Tuning a minibinder against a bacterial DUF3795 domain-containing protein

The surface this binder covers on its target, a bacterial DUF3795 domain-containing protein, is built from helices and neighbouring loops, with a mix of nonpolar, polar and charged side chains.

Target sequence: MDRKVNCWEHRRCGREPGGARAAELGVCPAAVEGRLDGVHGGLNGGRACWAVEGTSCHKTLGAKFNDCLRCTFFGQVQEEEGRDFQLMAALRARLR

Starting 90-residue minibinder: NMSIKDHEQEFKNFLKKQGVDKKLARKLTNTFRKVAKAKESEISKYEDKFFSLADQIKDRDIKDDVMIFFMQHIRAVKKLRAKLKAALNN

Predicted starting complex, target first:
């Protein structure tokens, strides 16, 4: 059985629906982005979180996207999906 | 099976396929090469330089996909270098 986890399982941020920090910090937009459901085998945007605006898993001065590119979860999804990895053009097409 | 040079060539081909300006593509490819060969203490510096150059790409999807493709190949190169280093230290 494949062990493809969603971003909130990897980072344990607690911001998935019903998570420990969801009431205080709000539900993460990636956790409820239905237009990305199934991408990379994930639930909602859970395996394409770098394409979802409003996520705040990282603290940085610059663009959130650059922090997402350096995230270990991003690297893990990239490695697991190999040539099935979806580029931003495809992800953004789903979000329109 | 891919060498460090194979990764650089794949990246160069991707930039051409995406229609990146030829002068900028050359700078991006040169910076890729520096990251691929950099010692551990300098990798971050050259990665930051790459992202700064990539910010000059005006099309947002192309810019983001160039950054994504760069990270994919550089991660693979880092793993290859780590394997080679471990083999030599044994």

All structures and outcomes here are computed predictions, with no laboratory measurement behind them. Each round makes substitutions in the binder and compares the variant with the running best, and only improvements are carried forward.

Problem: Round 1 makes Ile68Val in helix 4. What does removing one carbon do?

Solution: The modelled interaction gets stronger, and Val68 is kept. Like isoleucine, valine touches target Phe65, Phe74 and Phe85, but it trades target Met88 for Leu87. Binder Gln72 also gains hydrogen bonds, so the smaller side chain may let the helix settle more comfortably.

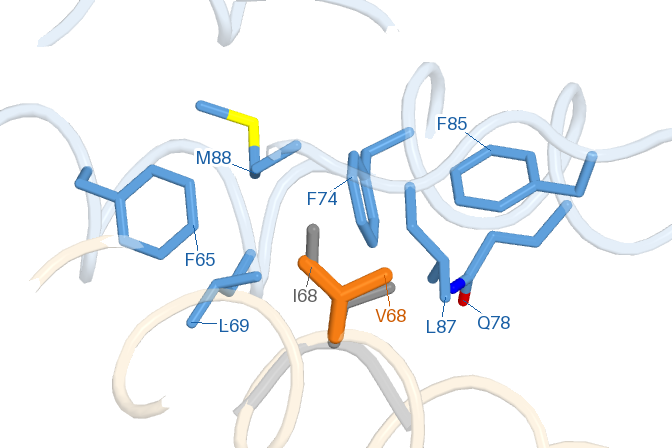
Ile68Val, with the old side chain gray, the new one orange, and target residues including Phe65, Phe74 and Phe85 blue. Throughout, dashed lines are the polar contacts of just the one model drawn; only those that persist from model to model count as bonds in the text.

Problem: How do Asp64Phe and Arg75Asp, both in helix 4, fare in round 2?

Solution: The calculation strongly disfavors them. Phe64 reaches more nonpolar surface but gives up a salt bridge to target Arg92. Asp75 loses arginine's hydrogen bonds to target Gln78 and the Leu69 backbone. The extra packing apparently cannot repay these losses.

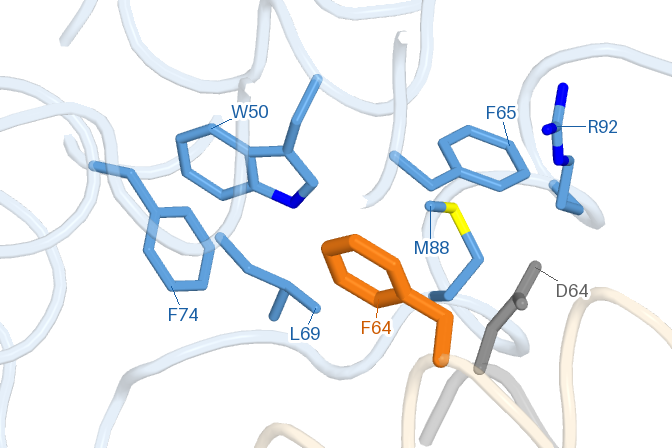
Asp64Phe among target Trp50, Phe65, Met88 and Arg92.

Problem: Round 3 adds a charge to helix 4 with Met67Lys. What follows?

Solution: Predicted binding is about the same. Lysine's long stem preserves the contact with target Leu69, and it adds a hydrogen bond to target Asn66. Binder Gln72 loses its hydrogen bonds, perhaps cancelling the gain.

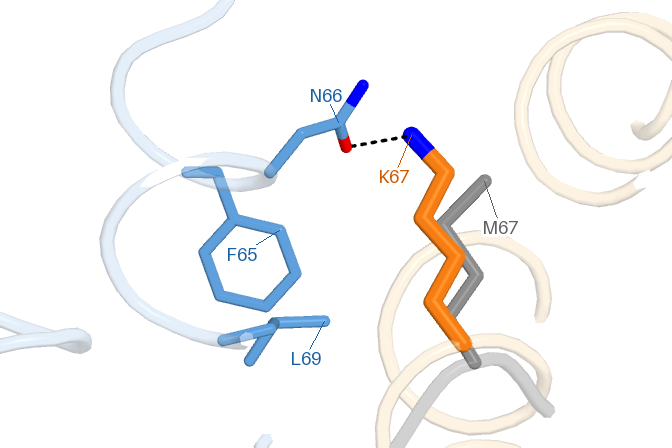
Met67Lys beside target Phe65, Asn66 and Leu69.

Problem: What happens when round 4 pairs Met67Gln with Arg75Leu?

Solution: The modelled interaction gets much weaker. Position 67 shifts from target Leu69 to Phe65. Leu75 rests against target Phe74, but its hydrocarbon side chain cannot replace arginine's hydrogen bonds, a plausible source of the loss.

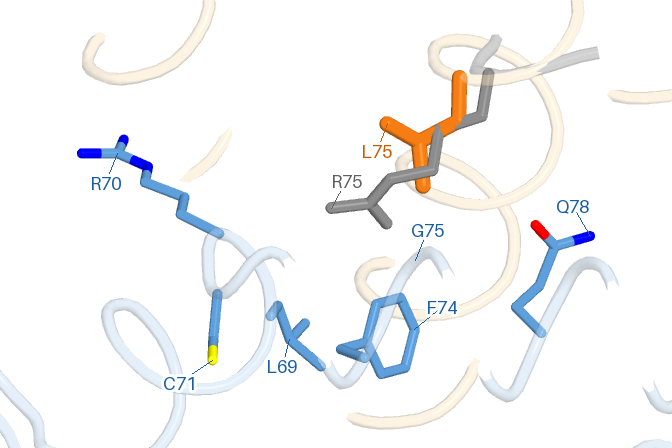
Arg75Leu near target Leu69, Phe74 and Gln78.

Problem: Round 5 makes Phe14Glu in helix 1 and Asp48Phe in helix 3. Do they help or hurt?

Solution: They are expected to hurt. Phe14's contact with target Leu87 and Asp48's salt bridge to target Arg70 both vanish, and neither replacement finds a lasting partner. Either loss could be responsible.

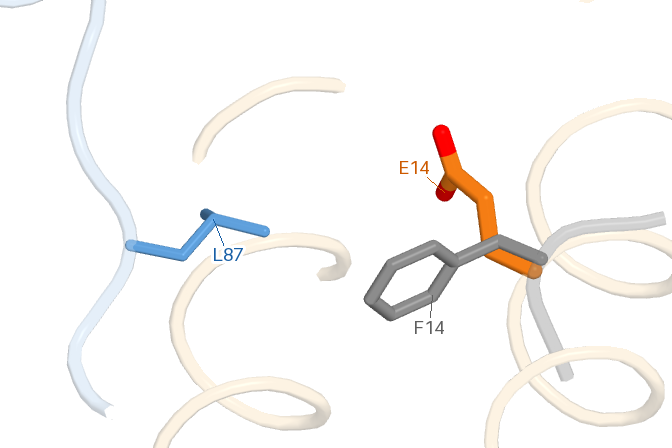
Phe14Glu with target Leu87.

Problem: Round 6 shrinks two side chains through Val35Ala in helix 2 and Phe69Val in helix 4. What is the effect?

Solution: The calculation favors the pair, and both join the running best. Val69 meets target Leu87, which phenylalanine did not steadily reach, and binder Glu47 gains a salt bridge to target Arg70. Position 35 makes no steady target contact either way, though it could act indirectly.

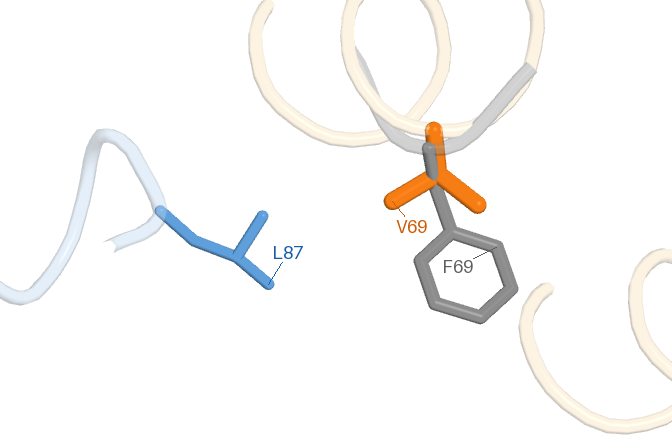
Phe69Val with target Leu87.

Problem: How does the design respond to Val68Phe and Arg75Phe in round 7?

Solution: Predicted binding falls sharply. Phe68 touches more of the target, including Trp50 and Met88, but may crowd the site, since binder Val69 leaves target Leu87. Phe75 stays against target Gly75 without arginine's hydrogen bonds to the target backbone at Leu69 and Cys71.

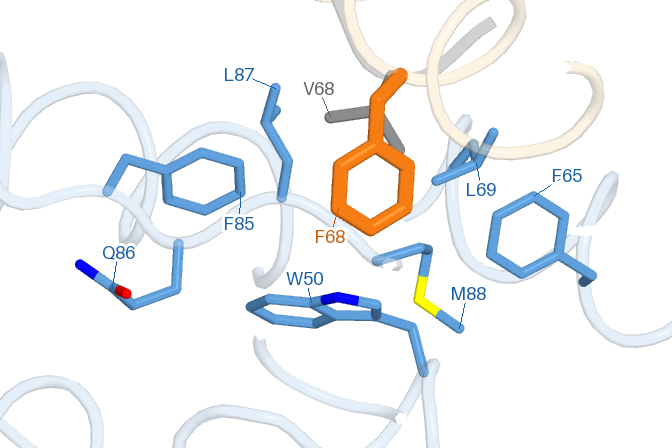
Val68Phe among target Trp50, Phe65, Phe85 and Met88.

Problem: Round 8 tries Phe14Arg with Asp48Tyr. How do they compare?

Solution: The modelled interaction weakens. Arg14 only grazes target Leu87, and Tyr48 forfeits the salt bridge to target Arg70. As in round 5, a nonpolar contact and a charge pair suffer together, so their effects cannot be separated.

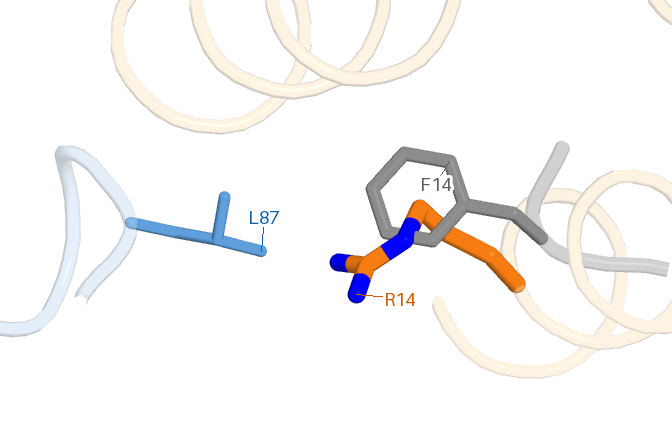
Phe14Arg with target Leu87.

Problem: What does Arg60Val, in helix 4, do by itself in round 9?

Solution: The prediction hardly moves. Arginine forms a salt bridge with target Glu53 but also lies near the positive target Arg92. Valine removes both the attraction and the repulsion, which may roughly balance.

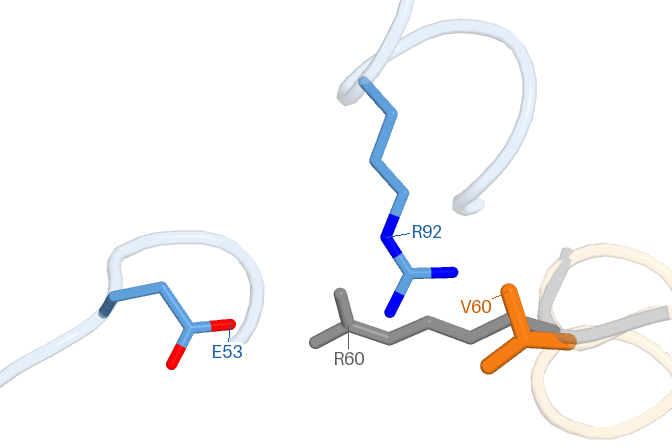
Arg60Val with target Glu53 and Arg92.

Problem: Round 10 introduces a branched side chain into helix 4 with Met71Ile. Does it matter?

Solution: The calculation has no clear preference. Both residues lie against target Leu69, so isoleucine seems able to do methionine's nonpolar job. Met71 stays.

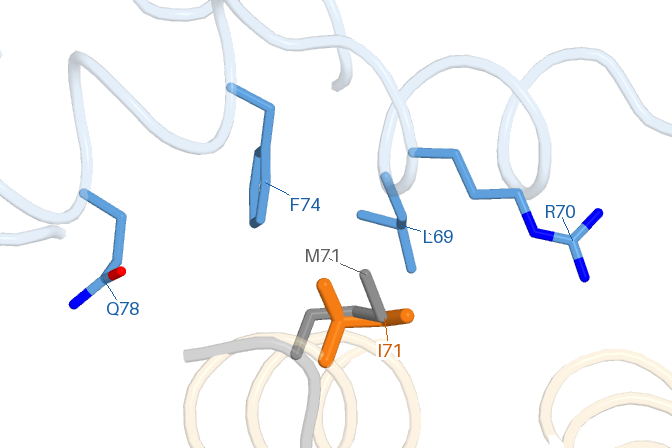
Met71Ile near target Leu69 and Phe74.

Problem: What comes of Phe51Ile, in helix 3, together with Arg75Val in round 11?

Solution: The pair is expected to hurt badly. Ile51 keeps target Asn66 but loses Leu69, while Val75 has no stable contact. Valine is short and lacks a side-chain donor, which probably leaves this part of the helix unanchored.

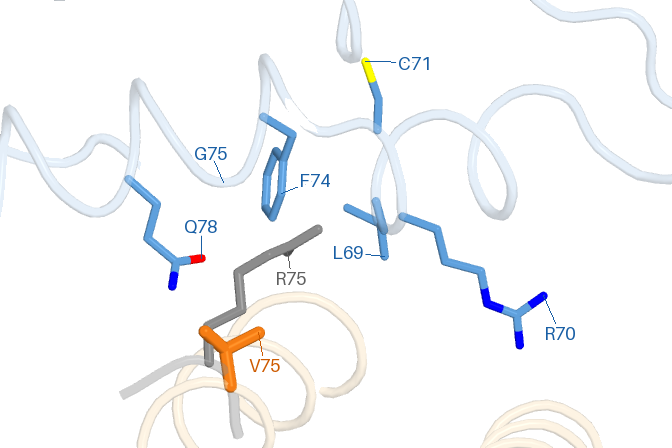
Arg75Val near target Leu69, Cys71 and Gly75.

Problem: Round 12 combines Glu47Trp in helix 3 with Asp65Ala in helix 4. Which way does the prediction go?

Solution: The modelled interaction gets weaker. Trp47 leans on target Arg70 in place of a salt bridge. Ala65 loses aspartate's hydrogen bonds to the target backbone at Met88 and Ala89, which a methyl group cannot make. Both losses may count.

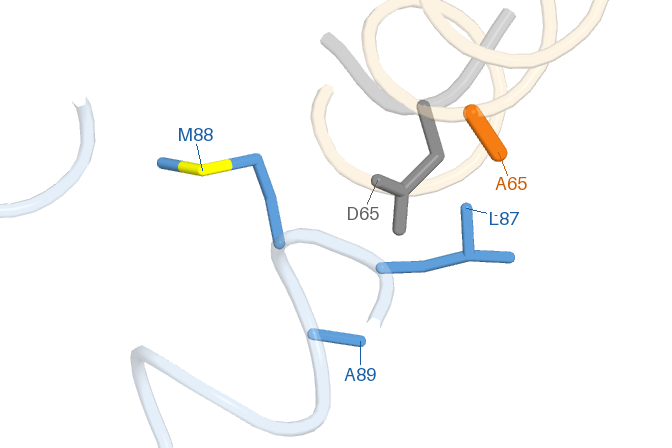
Asp65Ala beside target Leu87, Met88 and Ala89.

Problem: In round 13, how do Ser44Glu in helix 3 and Lys79Gln in helix 4 fare?

Solution: Predicted binding holds level. Position 44 loses its backbone hydrogen bond to target Arg70, and Gln79 replaces a salt bridge to target Glu79 with a hydrogen bond. A new salt bridge from binder Glu10 to target Arg83 may compensate.

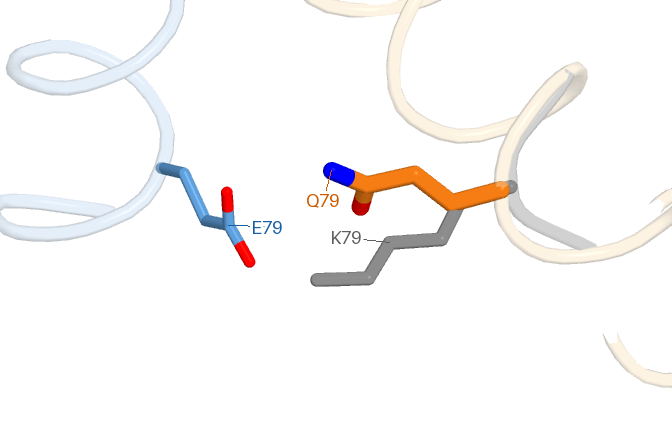
Lys79Gln with target Glu79.

Problem: Round 14 makes Phe14Tyr and Val68Asp. What does the added polarity do?

Solution: It is heavily disfavored by the calculation. Tyr14 only brushes target Leu87, while Asp68 places a charge among target Leu69, Phe74 and Leu87. Stripping water from a carboxylate in such oily surroundings is costly and is the likelier cause.

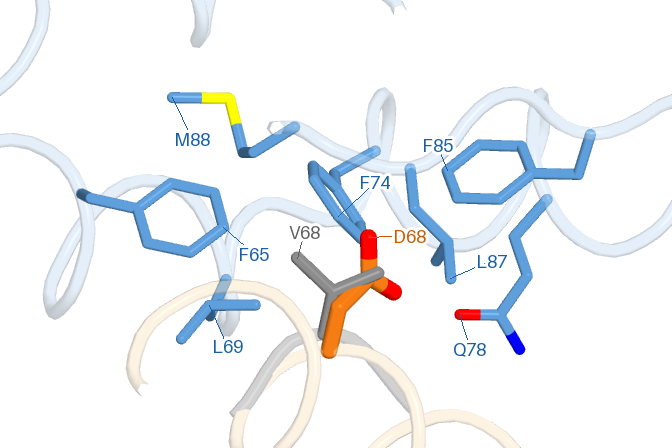
Val68Asp among target Leu69, Phe74, Phe85 and Leu87.

Problem: What do Asp64Gln and Arg75Tyr bring in round 15?

Solution: The modelled interaction strengthens, and both substitutions enter the running best. Gln64 still touches target Phe65 and Met88, and holds target Arg92 by a hydrogen bond instead of a salt bridge. Tyr75 lies against target Phe74 and Gly75 and hydrogen bonds to the target backbone at Leu69 and Arg70. Its hydroxyl plausibly supplies what phenylalanine lacks, although neither substitution is tested alone.

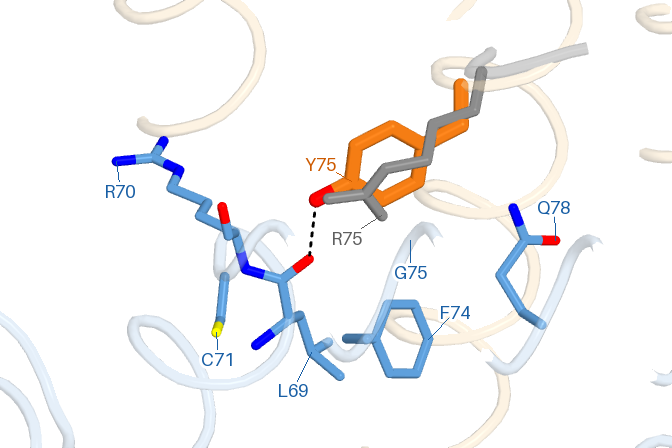
Arg75Tyr near target Leu69, Arg70, Phe74 and Gly75.

Problem: How does Met71Val perform in round 16?

Solution: It is expected to hurt. Valine still touches target Leu69 and adds Phe74, but binder Tyr75 loses its Phe74 contact and its hydrogen bond to the Leu69 backbone. Since isoleucine is tolerated in round 10, valine may be too small to support the surrounding fit.

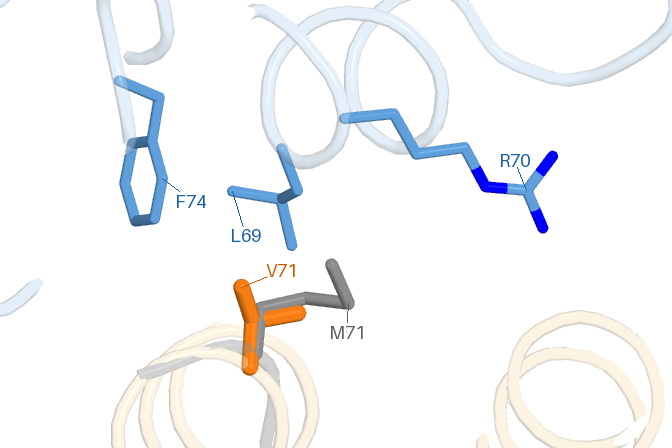
Met71Val near target Leu69, Arg70 and Phe74.

Problem: Round 17 pairs Arg60Asp with Asp65Gly. What is the result?

Solution: Computed binding becomes far weaker. Asp60 loses touch with target Glu53 and Arg92, and Gly65 drops the hydrogen bonds to the target backbone at Met88 and Ala89. Removing Arg60 is harmless in round 9, which points toward position 65, where glycine may also loosen the helix. The new negative charge could contribute too.

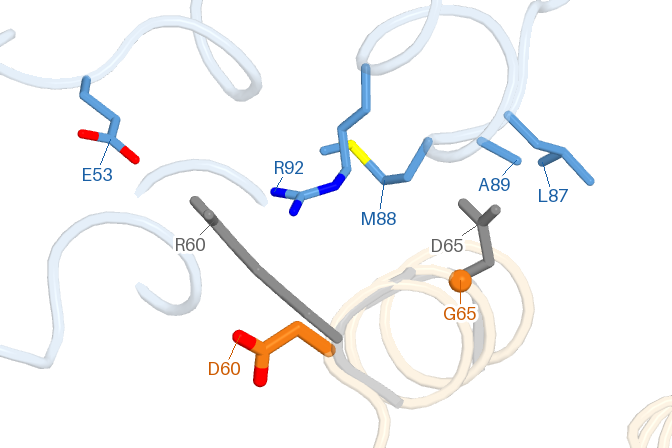
Asp65Gly and Arg60Asp with target Glu53, Met88, Ala89 and Arg92.

Problem: What does Asp61Tyr, in helix 4, change in round 18?

Solution: The modelled interaction is essentially unchanged. Tyrosine gives up a salt bridge to target Arg92 and instead lies against that residue and target Met88, apparently an even trade. Asp61 stays.

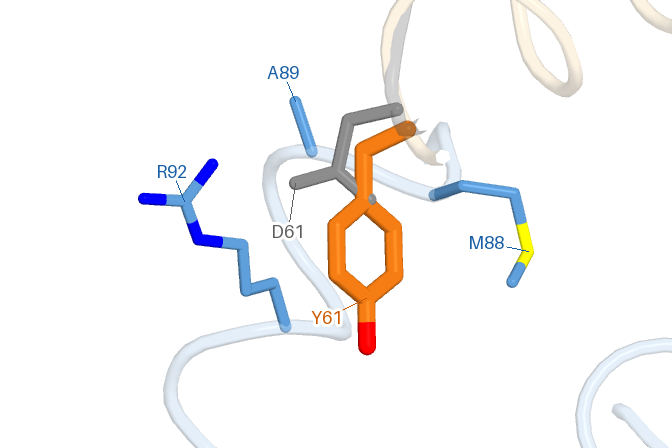
Asp61Tyr beside target Met88, Ala89 and Arg92.

Problem: How do Phe51His and Asp65Val fare in round 19?

Solution: The calculation strongly disfavors them. It cannot place the binder reliably, so no new contacts explain the result. In the running best, Phe51 touches target Asn66 and Arg70, and Asp65 makes side-chain hydrogen bonds that valine cannot. Disturbing both sites may be too much.

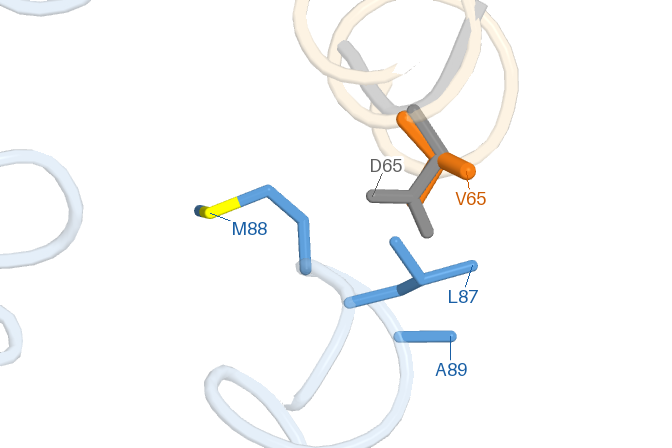
Asp65Val, with the variant laid onto the earlier design's pose, beside target Leu87, Met88 and Ala89.

The best design overall comes from round 15 and carries Val35Ala, Asp64Gln, Ile68Val, Phe69Val and Arg75Tyr. Its interface is modelled with confidence, and its predicted binding is far stronger than that of the start.

Final sequence: NMSIKDHEQEFKNFLKKQGVDKKLARKLTNTFRKAAKAKESEISKYEDKFFSLADQIKDRDIKQDVMVVFMQHIYAVKKLRAKLKAALNN

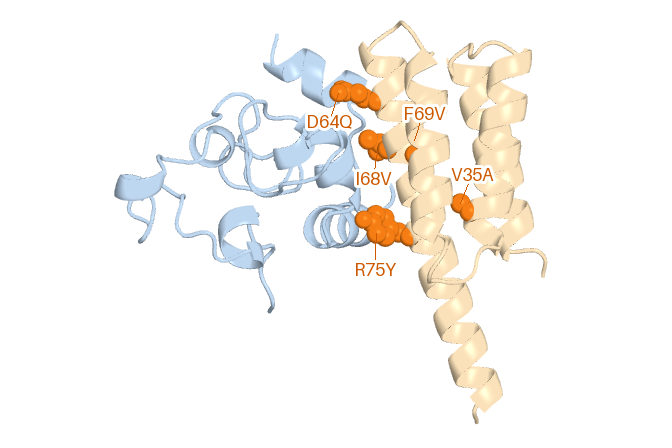
The final complex, with the target pale blue, the binder pale orange, and side chains that differ from the start as orange spheres.

Against this target, the predictions favor a binder whose helix 4 combines modest nonpolar side chains with hydrogen bonds to the target backbone. Valine suits position 68, facing target Phe65, Phe74 and Phe85, and position 69, facing target Leu87. Position 71 accepts methionine or isoleucine. On either side, the favored designs have aspartate at 65 and a long hydrogen bond donor at 75, either arginine or, best in combination with Gln64, tyrosine.

The calculations also favor retaining binder Phe14, Phe51 and the acidic Glu47 and Asp48 beside target Arg70, though that evidence comes from paired substitutions. Binder positions 44, 60, 61, 67 and 79 each tolerate at least one replacement. The predictions argue against a bulky ring or a charge at 68, valine at 71, and any side chain at 65 or 75 that gives up the hydrogen bonds to the target backbone.